Target, a PASTA domain-containing protein from Streptomyces: MLNGSKFKISFAGLDLDFAQRLLLKSRLELGTVSKEDCGKDGKPGSVIAVDPHSPKTVSIGDTINLTLCAG

Starting antibody Fv (H:, heavy chain; L:, light chain; each chain numbered sequentially; residues without a prefix belong to the target): VH: QVHLEESGGGLVKPGGSLRLSCVASGFTFSDHDMSWIRQAPGKGLEWLSYIDDEGEVISNADSMKGRFTISRDNARSSLYLQVHSLRVEDTAVYYCARIKWLGGGIDPAIDHWGQGTLVTVSS VL: QSALTQPPSASGTPGQRVTISCSGSSSNLEGIEVHWYQQLPGTAPKLLIYSSYRRPSGVPDRFSGSRSGTSASLAISGLRSEDEADYYCAAYVNILNAFVFGTGTKVTVL

The two are predicted to dock like this:
């Protein structure tokens, strides 16, 4: 399932609850959670950015910062 | 101009092997994850294999395990698929596909496809 | 692996609106983004819609997408003869680092 030290993950479209479940399943840590304007087509509460983000791989134990759609 | 050129297909007997190649141009190959997809005649698209930009993360469809091996050579801007123990049901067009992490780097999609190379497995 | 489910065919006359559904069968598809590909006869697929509703440069705005729950939809408004093609949805599956495709929909322009 997880490829030892490094893997790639997509948070696109997830709300915070699903994003946190994915972090736990992937053995990653939640960092900061912030909100930014995402336009009329965005779904409030969905993940629109991550840091660090792909194309970079992540490793078990890494901290992932999330940016959510405010509206 | 992004271009992906597959080669190495052809007619092969059941039990045979082939090495498919894909040469990339018009972009920095080493910045992109890549995939192979196939399409049997008159059928839908079937994802086969994935390799990340550095060759560290590899995944294969369950139906392909032990028979298909994906690899890449970033110095040659090339992607490969080694196929073994071929069966008649492996007859398909095999596509090389570029992956881009869209939406500011969070949403992976296949954003470019090659023209495909035909593999025909017939006794 | 399980494919995403699409109707096998859809049809319309020029100028009409055609919609194509795409539904998942597993929890790995809930809340995730869906991409759409157009495959014109005898050609390779091309990216038509990404992230469920976004259009790449060069794709006309008569193509639109949406998603809700474990399903997504592609709409073609102002149907034209050049829209006659096969259409596939696709999604990225995190746990497997894999793509899954829909079963495909042949759109016929009458």
């Amino acid at each position: 399932m997880l490829n030892g030290s490094k893997f790639k993950i997509s948070f696109a479209g997830l709300d915070l609850d699903f994003a946190q479940r994915l972090l736990l399943k992937s053995r990653l840590e939640l960092g900061t959670v912030s909100k930014e304007d995402c336009g009329k087509d965005g779904k409030p509460g969905s993940v629109i950015a991550v840091d660090p983000h792909s194309p970079k791989t992540v490793s078990i134990g890494d901290t992932i910062n999330l940016t959510l759609c405010a509206g | 101009q992004v271009h992906l050129e597959e080669s190495g297909g052809g007619l092969v007997k059941p039990g045979g092997s082939l090495r498919l190649s894909c040469v990339a141009s018009g972009f920095t190959f080493s910045d992109h994850d890549m995939s192979w997809i196939r399409q049997a005649p008159g059928k839908g698209l079937e994802w086969l294999s994935y390799i990340d930009d550095e060759g560290e993360v590899i995944s294969n469809a369950d139906s392909m395990k032990g028979r298909f091996t994906i690899s890449r050579d970033n110095a040659r801007s090339s992607l490969y698929l080694q196929v073994h123990s071929l069966r008649v049901e492996d007859t398909a067009v095999y596509y090389c596909a570029r992956i881009k992490w869209l939406g500011g780097g969070i949403d992976p999609a296949i954003d470019h496809w090659g023209q495909g190379t035909l593999v025909t497995v017939s006794s | 692996q399980s494919a995403l489910t699409q109707p096998p065919s859809a049809s319309g006359t020029p100028g009409q609106r055609v919609t194509i559904s795409c539904s998942g069968s597993s929890s790995n598809l809930e809340g995730i983004e869906v991409h759409w590909y157009q495959q014109l006869p005898g050609t390779a697929p091309k990216l038509l819609i990404y992230s469920s509703y976004r259009r790449p440069s060069g794709v006309p705005d008569r193509f639109s997408g949406s998603r809700s729950g474990t399903s997504a939809s592609l709409a073609i408004s102002g149907l034209r003869s050049e829209d006659e093609a096969d259409y596939y949805c696709a999604a990225y599956v995190n746990i497997l680092n894999a793509f899954v495709f829909g079963t495909g929909t042949k759109v016929t322009v009458l």

All structures here were modelled, and every reported effect on binding came from a computational interface score, not from an experiment.

### H:I58G/L:E30Q/L:I95Y

This mutant combined H:I58G in CDR-H2 with L:E30Q in CDR-L1 and L:I95Y in CDR-L3. Predicted affinity was essentially unchanged, so the starting design was kept. H:I58 had only grazed target N3, and glycine made no steady contact. L:E30 had rested against F18, a contact that glutamine lost. At L:95, tyrosine kept K25 and exchanged M1 for L22. H:E54 gained a salt bridge with K6, while H:D33 and H:D52 lost packing against K8. These gains and losses may have offset one another.

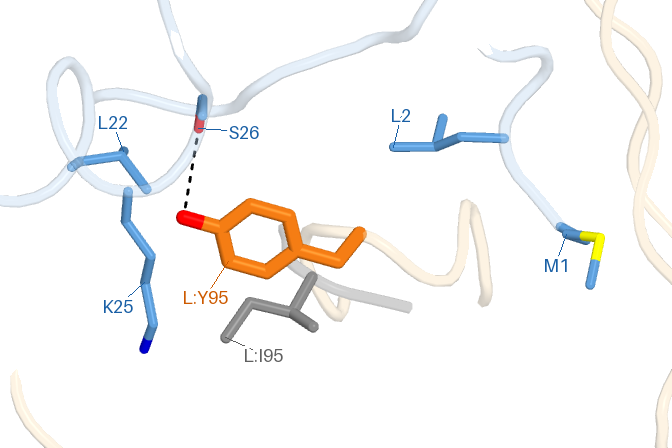
Close-up of L:I95Y, with the old side chain in gray, the new one in orange and target residues M1, L2, L22, K25 and S26 in blue. These views use one predicted model apiece and draw its polar contacts as dashes; the description keeps to bonds found in a majority of the models.

### H:E56D

The single edit H:E56D, in CDR-H2, left computed binding about where it was, and the best design so far did not change. H:E56 had formed a salt bridge with target K6, and its backbone had hydrogen-bonded to N3. Aspartate kept the salt bridge but not the backbone bond. Both side chains are acidic, which probably explains why the shorter one served about as well opposite a lysine.

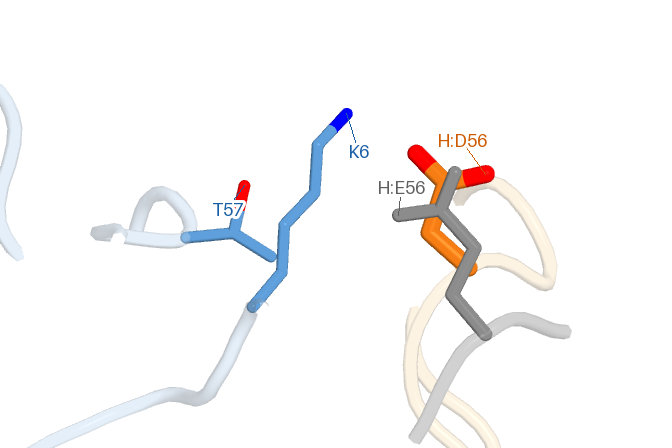
Close-up of H:E56D with target residues K6 and T57.

### H:D52E/H:I58M/L:I95Y

With H:D52E and H:I58M in CDR-H2 and L:I95Y in CDR-L3, the mutant was predicted to bind more weakly, and it was set aside. In the best design so far, H:D52 packed against K8, H:I58 touched N3 lightly, and L:I95 lay against M1 and K25. The mutant's model was too uncertain for its new contacts to be read, so the loss could not be assigned to any one edit.

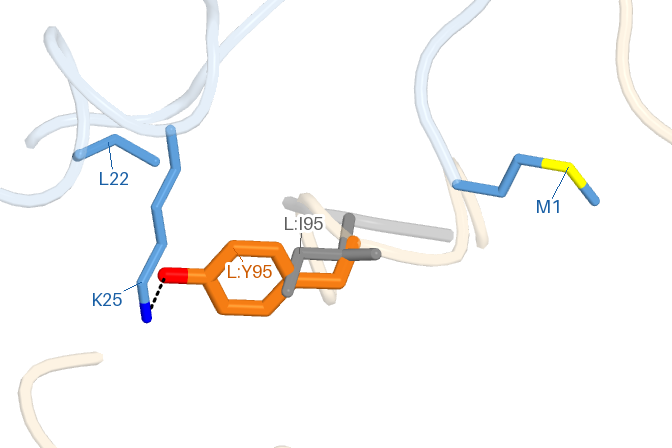
Close-up of L:I95Y with target residues M1, L22 and K25.

### L:Y92W

L:Y92W, a lone edit in CDR-L3, brought no real change in predicted affinity, and the best design so far stood. L:Y92 had packed against target S10; tryptophan only brushed it, and nearby L:I95 lost its contact with K25. Both residues are large and aromatic, which may be why the exchange was tolerated in this background.

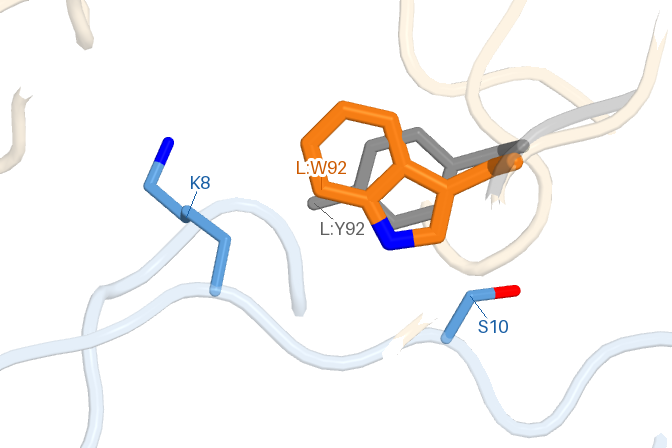
Close-up of L:Y92W with target residues K8 and S10.

### H:D33N/H:I58F/L:G31F

The edits were H:D33N in CDR-H1, H:I58F in CDR-H2 and L:G31F in CDR-L1. Computed binding went down, and the mutant was not carried forward. H:D33 had formed a salt bridge with K8, which neutral asparagine cannot do; that is one plausible contributor. H:I58 and L:G31 had made only light contacts, the latter with A12, G13 and L14. The mutant's own interface was not modelled reliably enough to separate the three effects.

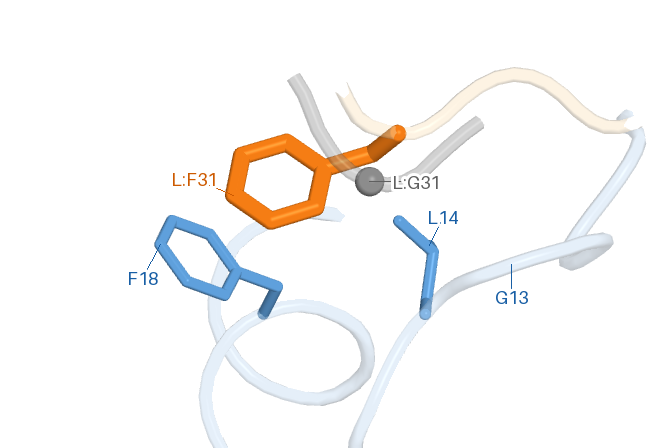
Close-up of L:G31F with target residues G13, L14 and F18.

### L:Y92E/L:I95T

Two CDR-L3 edits, L:Y92E and L:I95T, gave a predicted loss of affinity, so the best design so far was retained. They replaced an aromatic residue that packed against S10 and a hydrophobic one that packed against M1 and K25. Both new side chains are more polar, and the loss of nonpolar surface may have contributed. The new contacts could not be trusted, and the edits were not tested apart.

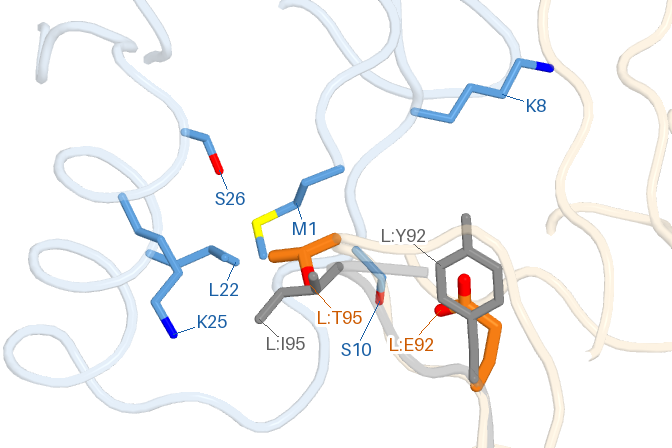
L:Y92E and L:I95T, laid onto the earlier design's pose, with target residues M1, K8, S10, L22, K25 and S26.

### H:Y50W/H:W101K/H:G105S

This mutant carried H:Y50W in CDR-H2 and H:W101K and H:G105S in CDR-H3. It was predicted to bind far more weakly and was dropped. H:W101 had covered K8, I9, S10 and S54, whereas H:Y50 and H:G105 had made only slight contacts. Lysine gives up the broad aromatic surface and places a positive charge in a region containing K8, a likely but unisolated part of the loss. No dependable new interface was available to check this.

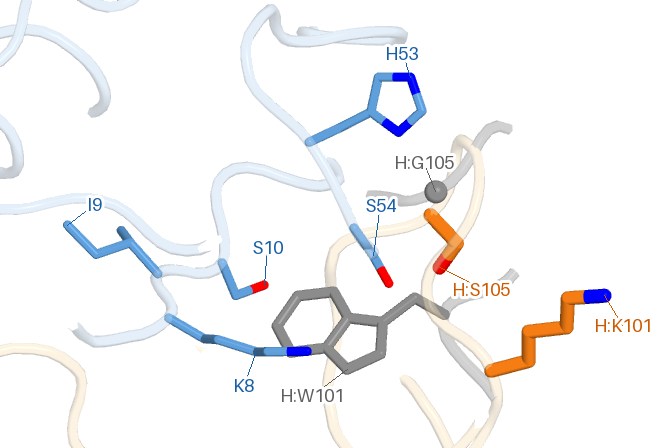
Close-up of H:W101K and H:G105S with target residues K8, I9, S10, H53 and S54.

### H:W101N/H:D107N/L:I95E

H:W101N and H:D107N in CDR-H3 were joined by L:I95E in CDR-L3. Predicted affinity fell sharply, leaving the best design so far in place. The edits altered the tryptophan spread over K8, I9, S10 and S54, an aspartate packed against A12, and an isoleucine lying on M1 and K25. Asparagine at H:101 is small and polar, so lost aromatic surface may again have mattered. The mutant's contacts were not resolved with confidence, and the three contributions remained mixed.

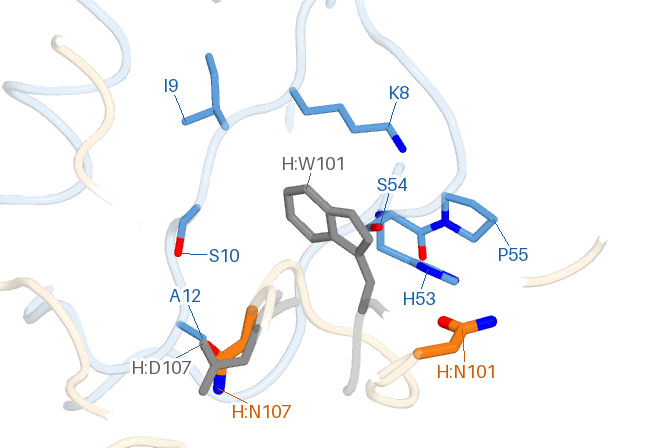
Close-up of H:W101N and H:D107N with target residues K8, I9, S10, A12, H53, S54 and P55.

### L:N97Q

The lone CDR-L3 edit L:N97Q was predicted to bind more tightly, and it became the best design so far. The side chain of L:N97 had hydrogen-bonded to the backbone of target K8. Glutamine kept that bond and also packed against F7 and K8. Being longer with the same polar end group, it probably added contact without giving up the bond. Elsewhere, H:D52 gained a hydrogen bond to T57, and L:I95 lost packing against K25.

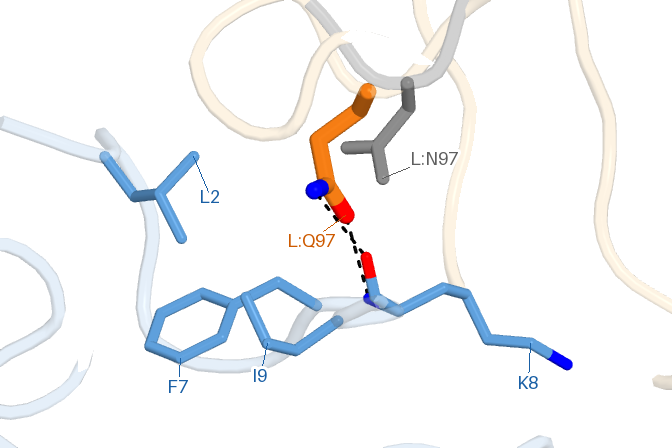
Close-up of L:N97Q with target residues L2, F7, K8 and I9.

### H:D53E/H:I106L/L:I95L

Here H:D53E in CDR-H2 and H:I106L in CDR-H3 were paired with L:I95L in CDR-L3. Computed binding went up, and all three edits were carried forward. H:E53 preserved the salt bridge with K8. H:L106 kept its backbone hydrogen bond to S10 and its packing on A12, I48, A49 and V50, and added V47. L:95 made only light contact before and after. The extra hydrophobic contact at H:106 may have helped, but the edits were not separated.

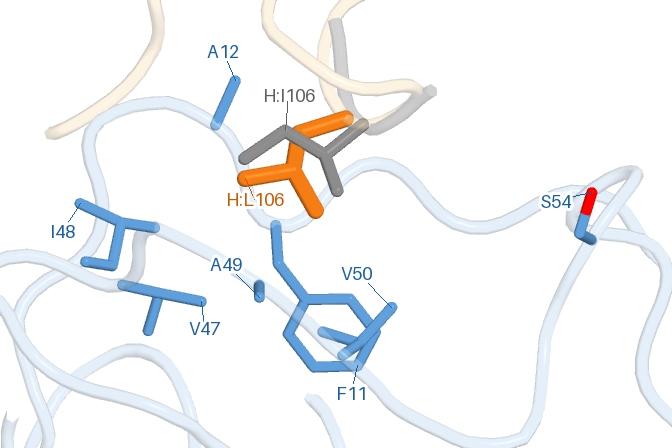
Close-up of H:I106L with target residues F11, A12, V47, I48, A49, V50 and S54.

### H:G104N/L:E30R

The mutant paired H:G104N in CDR-H3 with L:E30R in CDR-L1. It brought a further predicted gain, and both edits joined the best design so far. H:G104 had made no steady target contact; the asparagine side chain hydrogen-bonded to the backbone of I48. L:R30 packed against F18, as L:E30 had. The new polar bond is a reasonable explanation, though L:E30R may have contributed. The gain came despite the loss of the H:E56 salt bridge with K6 and of a hydrogen bond from L:R67 to the backbone of G13.

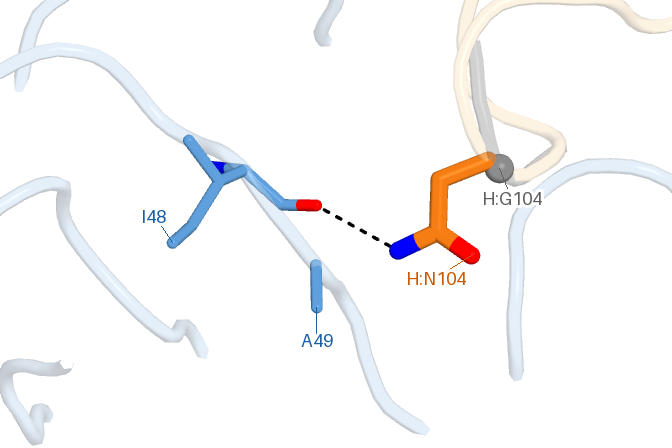
Close-up of H:G104N with target residues I48 and A49.

### L:I32F/L:Y92E

L:I32F in CDR-L1 and L:Y92E in CDR-L3 were made together. A large drop in predicted affinity followed, and neither edit was kept. L:F32 gained packing on L14, where isoleucine had made no steady contact. L:Y92 had packed against S10 and hydrogen-bonded to the backbone of K8; glutamate kept only a hydrogen bond to S10. The whole pose shifted, and the H:N104 bond to I48 and the H:D52 bond to T57 disappeared. That wider disruption probably mattered, but its source was not isolated.

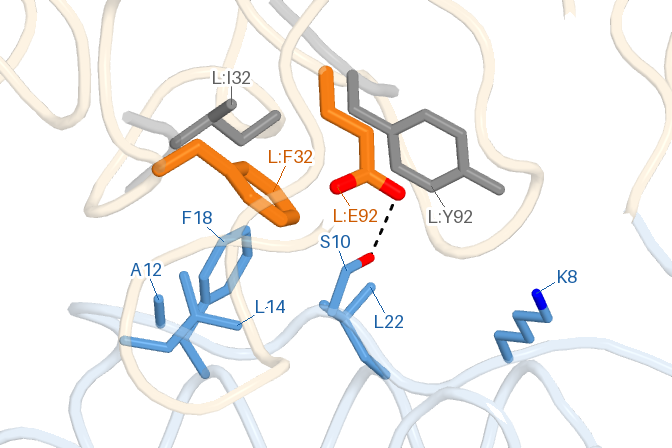
Close-up of L:Y92E and L:I32F with target residues K8, S10, A12, L14, F18 and L22.

### L:Q97Y

L:Q97Y, a single CDR-L3 edit, was predicted to bind far more weakly, so glutamine stayed. L:Q97 had packed against L2 and F7 and hydrogen-bonded to the backbone of K8. Tyrosine packed on K8 but lost that bond and both hydrophobic neighbors. The missing polar link is a likely reason, since asparagine and glutamine had both made it. H:D52 also lost its contacts with K8 and T57, while L:L95 gained packing on I9 and K25.

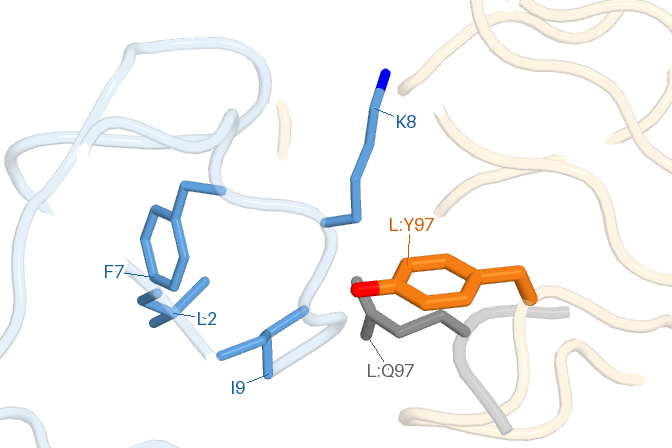
Close-up of L:Q97Y with target residues L2, F7, K8 and I9.

### L:E33A/L:Y92W

L:E33A in CDR-L1 was combined with L:Y92W in CDR-L3. The result was a severe predicted loss, and the best design so far was unchanged. L:E33 had packed on A12 and G13; the smaller alanine barely reached A12. L:W92 lost the hydrogen bond to the backbone of K8 and most of the contact with S10. L:Y92W alone had been neutral in an earlier background, which hints at a role for L:E33A but does not prove it. A regained salt bridge between H:E56 and K6 did not compensate.

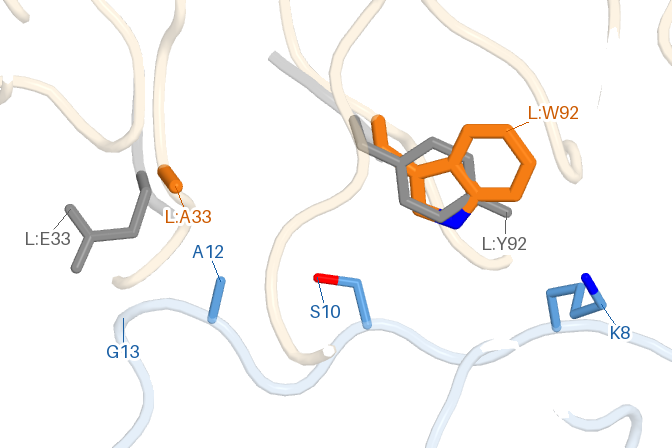
Close-up of L:Y92W and L:E33A with target residues K8, S10, A12 and G13.

### L:R30E/L:E33H

Both edits, L:R30E and L:E33H, lay in CDR-L1. Predicted affinity decreased, and the mutant was rejected. The modelled contacts do not clearly explain why: L:E30 still packed on F18, and L:H33 still packed on A12 and G13. L:R67 even regained its hydrogen bond to the backbone of G13, while H:E56 lost packing on K6 and L:L95 lost L2.

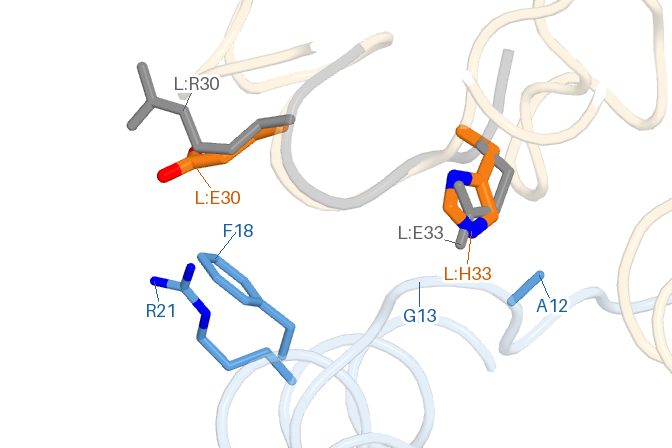
Close-up of L:E33H and L:R30E with target residues A12, G13, F18 and R21.

### H:E53D/H:L106I/L:L95I

H:E53D in CDR-H2, H:L106I in CDR-H3 and L:L95I in CDR-L3 restored three starting residues. The mutant was predicted to bind more weakly, so H:E53, H:L106 and L:L95 remained. H:D53 kept its salt bridge with K8, and L:I95 still packed on L2. H:I106 lost contact with V47 but retained its other contacts, and H:N104 lost its bond to I48. Reduced hydrophobic contact at H:106 may have contributed, although the three edits again came together.

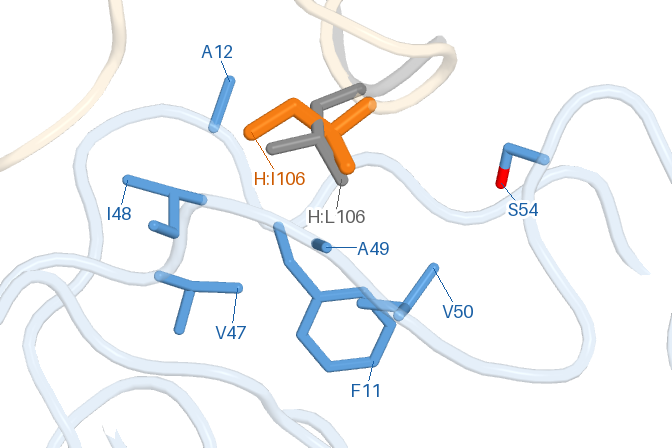
Close-up of H:L106I with target residues F11, A12, V47, I48, A49, V50 and S54.

### H:D33K/H:N104D/H:G105D

This mutant joined H:D33K in CDR-H1 to H:N104D and H:G105D in CDR-H3. Computed binding went down steeply, and the best design so far was kept. H:D33 had formed a salt bridge with K8; lysine puts like charge there instead, a probable source of repulsion. H:N104 had hydrogen-bonded to the backbone of I48, and H:G105 had lightly touched S54 and P55. The mutant's interface was too uncertain to show what replaced these contacts or to divide the loss.

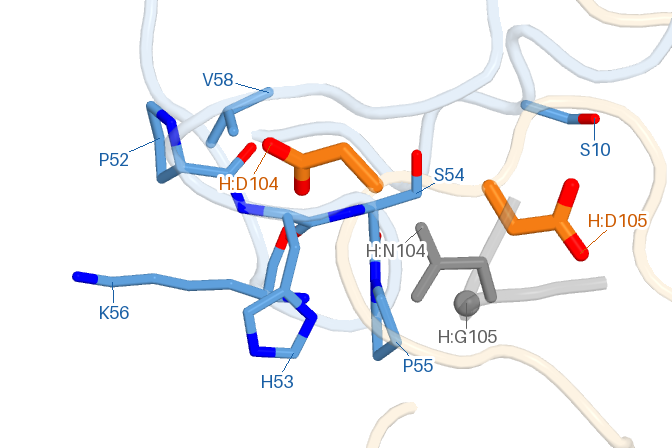
H:N104D and H:G105D, laid onto the earlier design's pose, with target residues S10, P52, H53, S54, P55, K56 and V58.

### H:V57A/H:G105S/H:P108T

H:V57A in CDR-H2 was tested with H:G105S and H:P108T in CDR-H3. The predicted loss was large, and none of the edits was adopted. H:V57 had packed on K6, F7 and K8; alanine kept K6, gained T57 and lost the other two. H:S105 packed on S54, but H:T108 lost the contact that proline had made with S10. Smaller hydrophobic surface at H:57 may be part of the cause. H:D52 also lost its hydrogen bond to T57, and no single edit can be blamed.

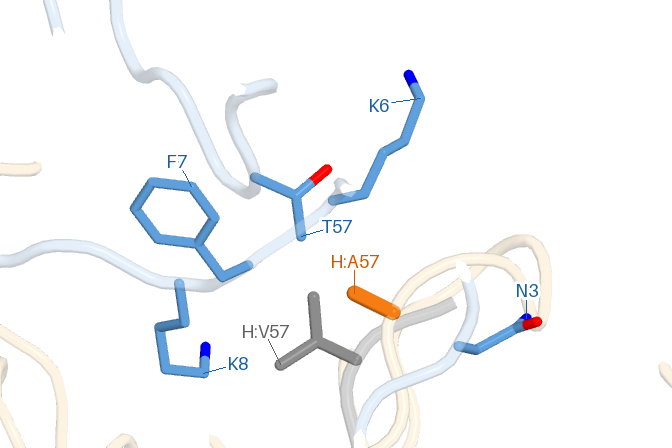
Close-up of H:V57A with target residues N3, K6, F7, K8 and T57.

### Overall best design

The overall best design carried H:D53E, H:G104N, H:I106L, L:E30R, L:I95L and L:N97Q. It was predicted to bind far more tightly than the starting design, with moderate confidence in its modelled interface.

Final design: VH: QVHLEESGGGLVKPGGSLRLSCVASGFTFSDHDMSWIRQAPGKGLEWLSYIDEEGEVISNADSMKGRFTISRDNARSSLYLQVHSLRVEDTAVYYCARIKWLGNGLDPAIDHWGQGTLVTVSS VL: QSALTQPPSASGTPGQRVTISCSGSSSNLRGIEVHWYQQLPGTAPKLLIYSSYRRPSGVPDRFSGSRSGTSASLAISGLRSEDEADYYCAAYVNLLQAFVFGTGTKVTVL

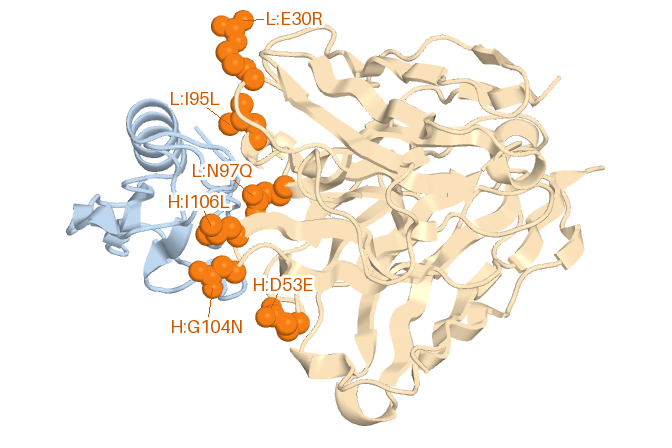
The whole final complex, with the target in pale blue, the binder in pale orange and the side chains that differ from the start as orange spheres.

### What this target wants from a binder

The predictions favored a polar side chain at L:97 that reaches the backbone of K8. This was the clearest lesson, because both edits there were tested alone: glutamine improved on asparagine, and tyrosine was much worse than glutamine.

Around K6 and K8, they favored acidic residues at H:33, H:53 and H:56. At H:56, aspartate and glutamate were nearly equivalent. Neutral or positive replacements at H:33 accompanied losses, though always alongside other edits.

Hydrophobic and aromatic surface appeared to matter at H:101, H:106 and H:57. Tryptophan at H:101 spanned K8 to S10 and S54, and both polar replacements sat in much weaker mutants. Leucine at H:106 was favored over isoleucine in both directions, but only together with changes at H:53 and L:95. Valine at H:57 was favored over alanine in a single combined test.

Asparagine at H:104 offered a side-chain bond to the backbone of I48, with L:E30R sharing the credit. At L:92, an aromatic residue looked safer than glutamate, although tryptophan was neutral only when tested alone. Retaining glutamate at L:33 also seemed prudent, and so did retaining glycine at H:105, where serine and aspartate appeared only in much weaker combinations.

The predictions therefore advise against adding positive charge opposite K8, trimming the hydrophobic contacts or giving up the polar links to the target backbone.